Target, a PPOX class F420-dependent enzyme from Mycobacteriaceae: MRLNQAARQVIGEGVNATLVTLSPKGNPQVSAVWVGLEETPRGDELVTGHLKEHVKVKNMRQQSLVVVGIFDPNPDHWEGVVRPFLRLTGTATVEEADIVELERKLAKAVGNPEIDWPPSGYENGYLTRIHIDKVGGMGPWDAGPGTRMTDIVHDR

Starting design, a 68-residue minibinder: SPQEQLDRIVDEIKRLVDAGEISKEDRQDYLSAAAALLAFEAGISDFEIEADPSNPDGFREAVRELLQ

The two are predicted to dock like this:
Amino acid sequence: MRLNQAARQVIGEGVNATLVTLSPKGNPQVSAVWVGLEETPRGDELVTGHLKEHVKVKNMRQQSLVVVGIFDPNPDHWEGVVRPFLRLTGTATVEEADIVELERKLAKAVGNPEIDWPPSGYENGYLTRIHIDKVGGMGPWDAGPGTRMTDIVHDR
Amino acid sequence: SPQEQLDRIVDEIKRLVDAGEISKEDRQDYLSAAAALLAFEAGISDFEIEADPSNPDGFREAVRELLQ
Repeated sequence: MRLNQAARQVIGEGVNATLVTLSPKGNPQVSAVWVGLEETPRGDELVTGHLKEHVKVKNMRQQSLVVVGIFDPNPDHWEGVVRPFLRLTGTATVEEADIVELERKLAKAVGNPEIDWPPSGYENGYLTRIHIDKVGGMGPWDAGPGTRMTDIVHDR
Repeated sequence: SPQEQLDRIVDEIKRLVDAGEISKEDRQDYLSAAAALLAFEAGISDFEIEADPSNPDGFREAVRELLQ
């Protein structure tokens, strides 16, 4: 599927996110990742990279169903203590790839310029692509394509 | 403190579930996102925690330990 403008703005050039994969027992396994958004002819995809074959990488190779959770990082969109929450259900594919440029882009986007990122080894890393199947959470994520956060935020 | 922030977020998620604003089935995804948010704010970027449905308190305690 394709995300609307509000959901695209939450991700921006890259964002801190939660990746939920399924263990061999079928239990959720939770990890922290940086995700970017890419447009493809078949719809929108999330992209993230890993240095090693972590448990989440093994999980995605075994069961491709994933959930990505993103709290909106923009304080202008917050109301009270609860932030807008973008929940993406998707289908992951993992391949070995050079992810140096992706990791450099994501590190810059999440606003941590003090980190010397990436360290060596990301030339032989793992690229995860997540085809977005469903959008949910708390926010205007299923409204029209041009919908912005300021159009909907807490008008109820 | 991170532990106090975790407790407040857990309580707010419970309130939203009780009010019907988020589903019970989605509760763990919200808790998972809150854990990642607090970890990132603490400068912790490389954690992996399994959420066992038969031990729901175990996930919360693992997050508290991570944030100490």

The site lay mostly on the target's β-strands. The binder's short strand paired with the backbone of target Pro28 and Val30, while its second helix lay across target Thr18, Phe71 and Phe85 and formed salt bridges with target Arg83 and Arg87. All structures and binding outcomes described here were computational estimates, and none was measured. Each mutant was made from the best design so far, called the parent sequence, and compared with it.

## Mutant 1: A36E

A36E gave a binder predicted to be poorer than the parent sequence. Ala36, in the binder's second helix, had rested against target Thr18, and the mutant had no reliable bound model. In this arrangement, a long, charged side chain may have been hard to accommodate where a methyl group had fitted.

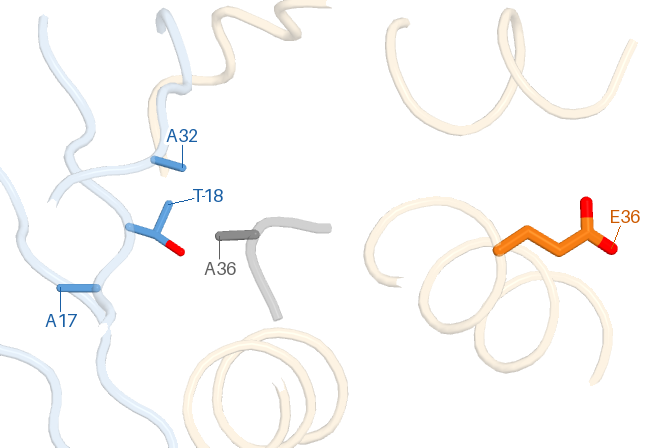
A36E overlaid on the parent's pose near target Ala17, Thr18 and Ala32, with the old side chain gray, the new one orange and target residues blue. Each close-up shows one of several predicted models, with close polar atoms joined by dashes; the description keeps to bonds found in a majority of the models.

## Mutant 2: E12I, E41S, F47I and D52H

Introduced together, E12I, E41S, F47I and D52H produced a predicted loss in binding. In the binder, Glu12 had touched target Val82, Glu41 had paired with target Arg83, and loop residue Phe47 had covered target Val30, Ser31 and Ala32. Asp52 had only grazed the target. No dependable complex emerged, and although losing a salt bridge and an aromatic ring could both have mattered, their effects could not be separated.

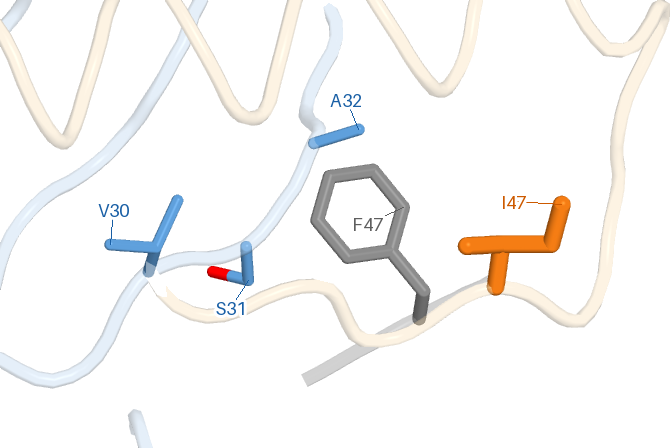
F47I overlaid on the parent's pose beside target Val30, Ser31 and Ala32.

## Mutant 3: I49T

When I49T was introduced, binding was expected to weaken. Binder Ile49 had formed a backbone hydrogen bond with target Val30, and the mutant could not be placed with confidence. Threonine has the same backbone groups and suits a strand, so that bond did not explain the result. The larger hydrophobic side chain may have helped hold the strand in position.

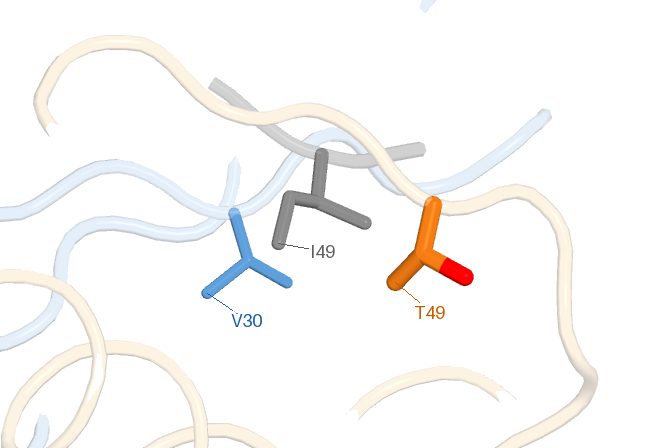
I49T beside target Val30.

## Mutant 4: A33L and A51L

With A33L and A51L, the binder was predicted to be poorer than its parent. Helical Ala33 had sat against target Phe71 and Phe85, while strand residue Ala51 had touched target Pro28 and hydrogen-bonded to its backbone. The mutant's placement was uncertain. Either leucine might have crowded its surroundings.

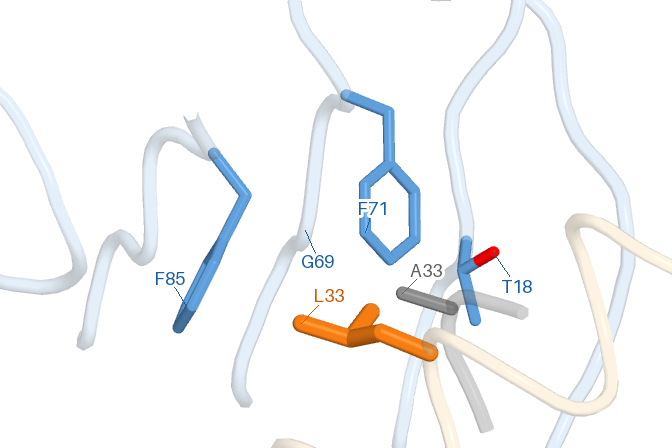
A33L among target Thr18, Gly69, Phe71 and Phe85.

## Mutant 5: D26E, Y30A, L37A and F40Y

The combination of D26E, Y30A, L37A and F40Y produced a computed loss in binding, with no credible bound structure. All lay in the binder's second helix. Asp26 had paired with target Arg87, Tyr30 had lain against target Phe85 and Met138, Leu37 against target Phe71 and Arg83, and Phe40 against target Asn16, Ala32 and Trp34. The alanines removed much hydrophobic surface, a plausible but unisolated cause.

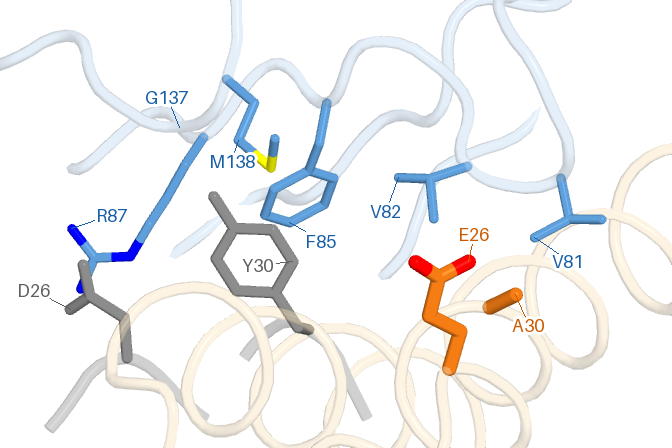
Y30A and D26E overlaid on the parent's pose near target Val82, Phe85, Arg87 and Met138.

## Mutant 6: R27L, Q28V, A36E and A39R

When R27L, Q28V, A36E and A39R were introduced, binding was predicted to improve greatly, and this mutant became the parent sequence.

Binder positions 27, 28 and 39 had made no persistent contact. Now Leu27 met target Pro28, Val28 met target Val20 and Val67, and Arg39 lay along target Asn16 and Ala32, hydrogen-bonding to the backbone of target Ala17. Position 36 exchanged its contact with target Thr18 for packing against target Phe71 and a salt bridge with target Arg83.

The binder also shifted on the target. Its first helix lost contact with target Val82 and Met138, and its Asp26 released target Arg87. In return, binder Glu25 paired with target Arg87 and Lys134, and binder Leu31 reached target Pro28. A36E had been unfavorable alone, so its effect evidently depended on its companions, perhaps because the shift placed the carboxylate beside an arginine. No single change could be credited.

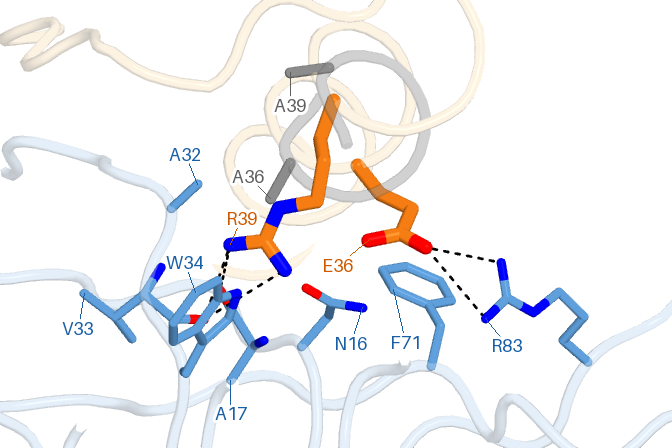
A36E and A39R with target Asn16, Ala17, Ala32, Phe71 and Arg83.

## Mutant 7: A51S

A51S gave a binder predicted to be far poorer than the new parent, with no trustworthy model of the complex. Binder Ala51 had bonded to target Pro28 through its backbone, which serine could also do. The contacts therefore left the loss unexplained, although a hydroxyl may have been unwelcome near the nonpolar proline ring.

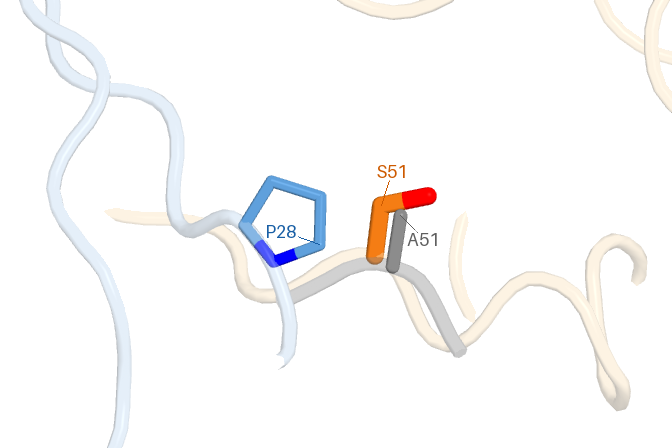
A51S beside target Pro28.

## Mutant 8: L27A and E48Y

Introduced into the parent, L27A and E48Y produced a large predicted loss in binding. Binder Leu27 had touched target Pro28. Binder Glu48, just before the strand, had lain against target Gln29, Val55 and Lys56, hydrogen-bonding to the backbone of the latter two and forming a salt bridge with the lysine. The mutant had no convincing pose. Tyrosine could hardly reproduce that carboxylate network, though the shortened leucine may also have contributed.

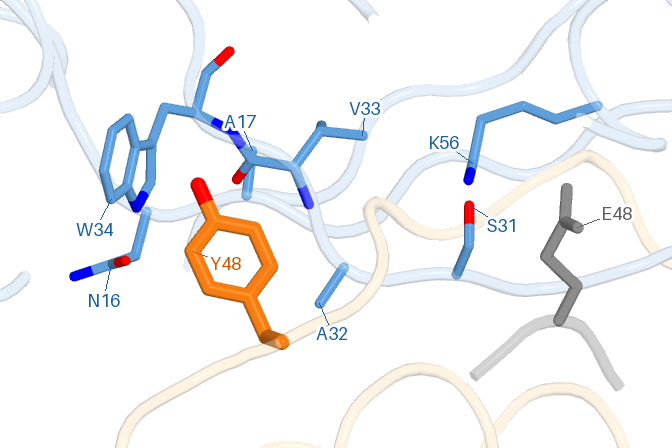
E48Y overlaid on the parent's pose near target Ser31, Ala32, Trp34 and Lys56.

## Mutant 9: A33F, E36V, F47T and I49N

When A33F, E36V, F47T and I49N were introduced, binding was expected to weaken sharply, and no reliable complex was obtained. Binder Ala33 had only brushed target Phe71, and Glu36 had paired with target Arg83. Binder Phe47 had covered target Ser31 and Ala32, and Ile49 had bonded to the backbone of target Val30. Added bulk, a lost charge and more polar residues around the strand were all possible causes.

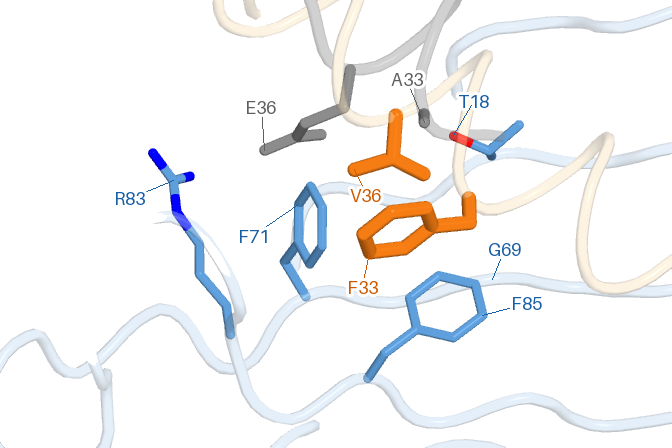
E36V and A33F near target Thr18, Phe71, Arg83 and Phe85.

## Mutant 10: D29E and E50A

With D29E and E50A, the binder was predicted to be much poorer than its parent and could not be positioned reliably. Helical Asp29 had formed a salt bridge with target Arg87. Strand residue Glu50 had hydrogen-bonded to target Ser23 and Asn27 and lain against target Gln29. D29E kept the charge but lengthened its reach, whereas E50A removed the hydrogen-bonding group, making it the more obvious suspect.

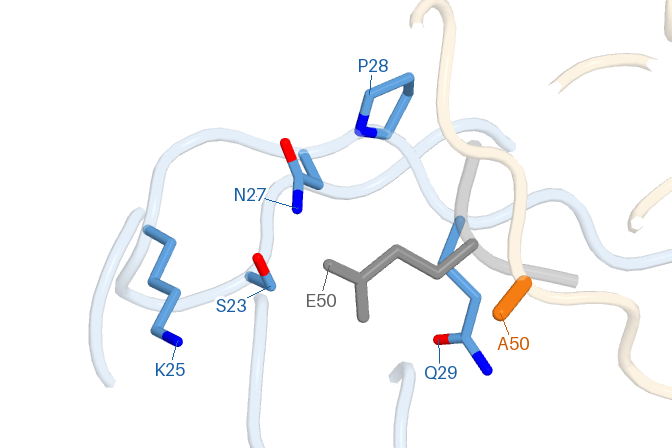
E50A near target Ser23, Lys25, Asn27 and Gln29.

## Mutant 11: A51L

Introduced alone, A51L produced a predicted gain in binding and was carried forward. Binder Leu51 kept the backbone hydrogen bond to target Pro28, while binder Glu50 lost its packing against target Ser23. These contacts did not account for the gain, but the contrast with serine suggested a preference for a hydrophobic side chain. The same change had fared worse in mutant 4, where both A33L and a different parent could have influenced the result.

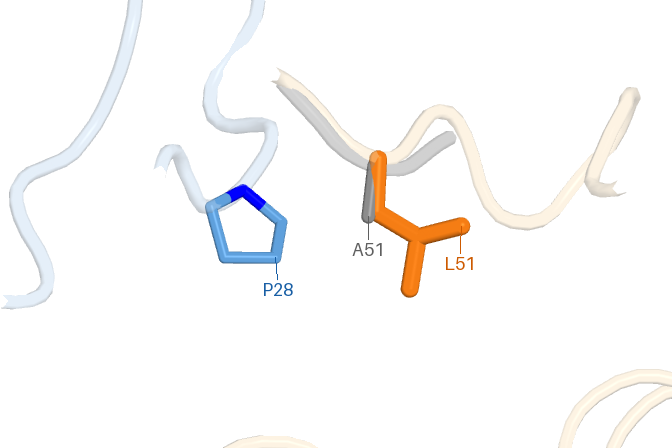
A51L beside target Pro28.

## Mutant 12: L31I, R39Y, P53V and F59Q

When L31I, R39Y, P53V and F59Q were introduced, binding was predicted to weaken greatly, leaving no dependable pose. Binder Leu31 had rested on target Pro28 and Val30, and Arg39 had hydrogen-bonded to target Asn16 and the backbone of target Ala17. Binder Pro53 and Phe59 had only skimmed target Asn27 and Val30, respectively. Losing the arginine's hydrogen bond donors may have mattered, but the other changes could also have disturbed the binder's shape.

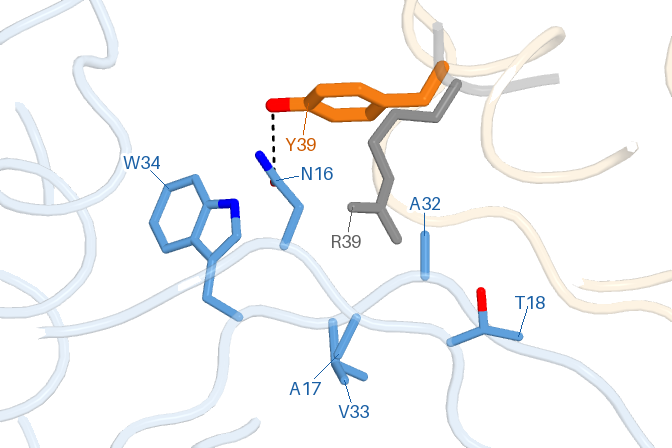
R39Y near target Asn16, Ala17, Thr18 and Ala32.

## Mutant 13: E50T

E50T gave a binder predicted to be far poorer than the parent sequence. Binder Thr50 still touched target Gln29 but lost the glutamate's hydrogen bonds to target Ser23 and Asn27. Farther away, binder Glu25 lost its salt bridge with target Arg87, and binder Ser32 left target Phe85. Threonine was probably too short to replace the carboxylate, an interpretation that also fitted the mutant containing E50A.

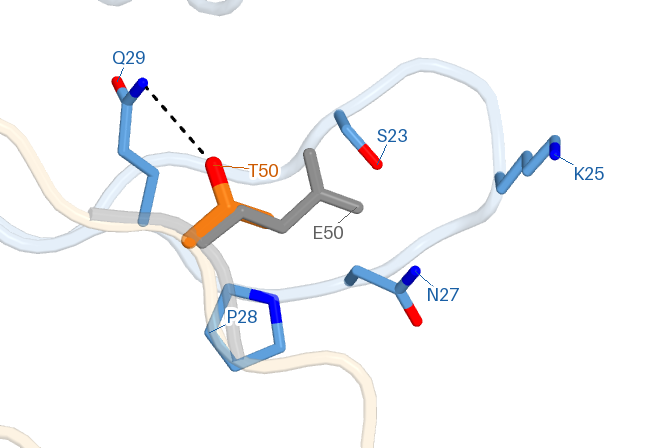
E50T near target Ser23, Lys25, Asn27 and Gln29.

## Mutant 14: I22T and F40E

Together, I22T and F40E produced a computed gain in binding, and both entered the parent sequence. Binder loop position 22 made no lasting contact as either residue. Binder Phe40 had also lacked one in this parent, but Glu40 formed a salt bridge with target Arg83, joining binder Glu36 from a helical turn away. Binder Val28 lost contact with target Val20. The new charge pair was the likeliest source of the gain, although F40E was not tested alone.

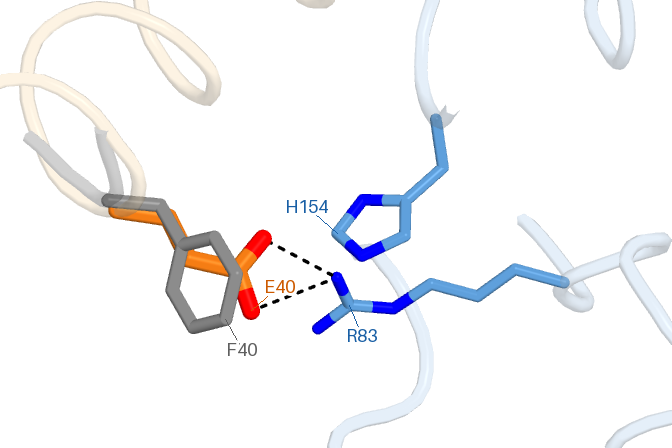
F40E with target Arg83 and His154.

## Mutant 15: F59L

When F59L was introduced, binding was expected to weaken severely, and the complex could not be modelled with confidence. Phe59, in the binder's third helix, had made only marginal contact with target Val30, too little to explain the loss. Its ring may instead have supported the binder's own core.

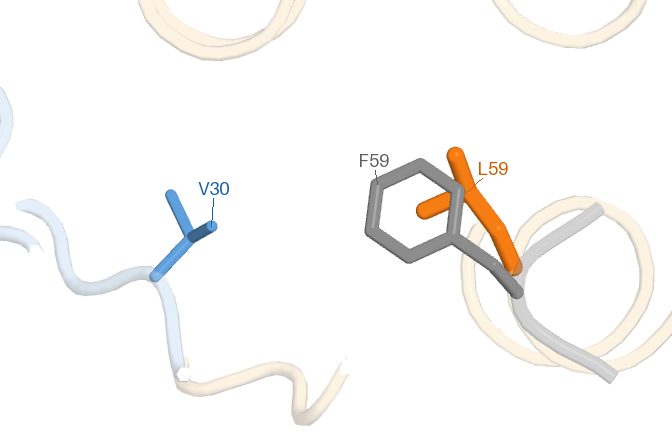
F59L near target Val30.

## Mutant 16: E48T, E50K, L51A and P53S

With E48T, E50K, L51A and P53S, the binder was predicted to be much poorer, with no credible pose. Binder Glu48 had bonded to the backbone of target Val55 and Lys56, and Glu50 to target Ser23 and Asn27. Binder Leu51 now packed against target Pro28 in the parent, and Pro53 against target Asn27. Removing both carboxylates and reversing a favorable change probably undermined the whole segment.

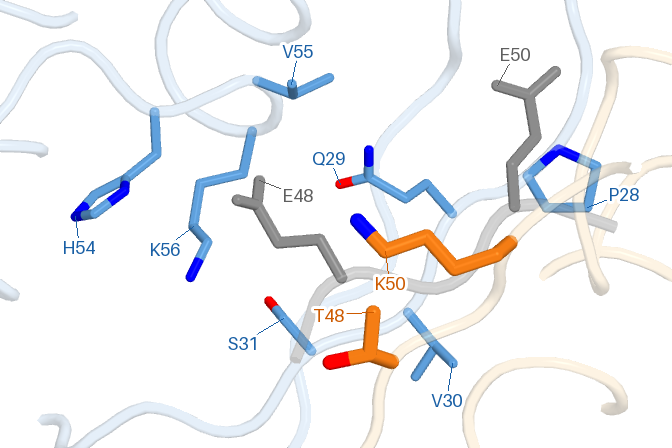
E48T and E50K overlaid on the parent's pose near target Gln29, His54, Val55 and Lys56.

## Mutant 17: D29G and A33L

Introduced into the parent, D29G and A33L produced a large predicted loss in binding. Binder Asp29 had packed against target Phe85 and paired with target Arg87, whereas Gly29 only grazed target Phe71 and Phe85. Binder Leu33 met target Phe71 more fully than alanine had. Elsewhere, binder Val28, Ser32 and Phe59 gained contacts, while Ala35 and Glu50 lost some. The added packing apparently could not offset the missing salt bridge or glycine's tendency to loosen a helix, though the leucine itself may have been unfavorable.

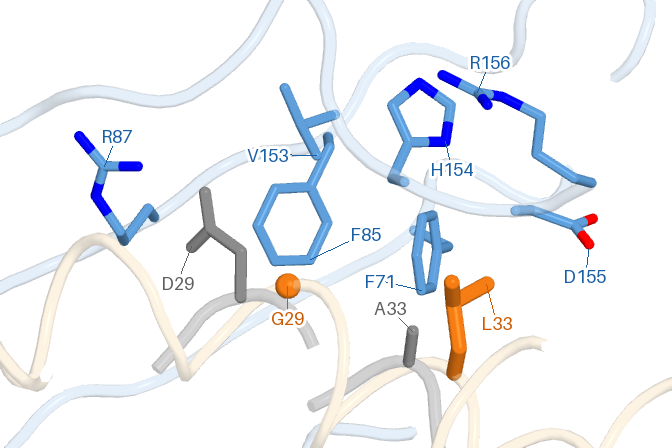
D29G and A33L near target Phe71, Phe85 and Arg87.

## The final design

The best design was mutant 14, which carried I22T, R27L, Q28V, A36E, A39R, F40E and A51L. It was predicted to bind far better than the starting design, and its interface was modelled with confidence.

Final sequence: SPQEQLDRIVDEIKRLVDAGETSKEDLVDYLSAAAELLREEAGISDFEIELDPSNPDGFREAVRELLQ

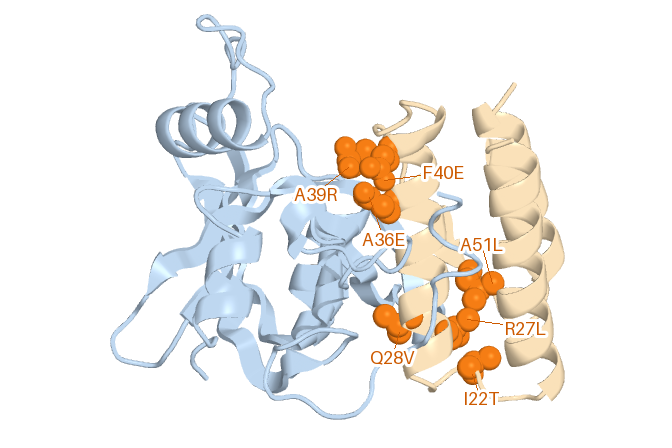
The final complex, with the target pale blue, the binder pale orange and side chains that differ from the start shown as orange spheres.

The predictions favored a binder strand paired through positions 49 and 51 with target Val30 and Pro28, with isoleucine and leucine preferred at those positions. Binder Glu50 supplied the reach to bond with target Ser23 and Asn27. Beside the strand, binder Glu48 engaged the backbone of target Val55 and Lys56, and binder Phe47 covered target Ser31 and Ala32.

Along the helix, the favored design presented acids to the target's basic residues: Glu25 and Asp29 to target Arg87, Glu25 also to target Lys134, and Glu36 and Glu40 to target Arg83. Binder Val28 and Leu31 provided hydrophobic packing against target Val67, Pro28 and Val30, small Ser32 and Ala35 fitted against target Thr18, and Arg39 lay along target Asn16. These assignments came mostly from modelled contacts and combined changes, and Glu36 appeared only in a favored design when accompanied by other helix changes.

The predictions argued against serine at binder position 51, threonine at 49 or 50, and replacing Phe59 with leucine despite its slight contact. Mutants that enlarged Ala33 or altered Asp29, Phe47 or Glu48 also fared worse, though those changes were never tested alone.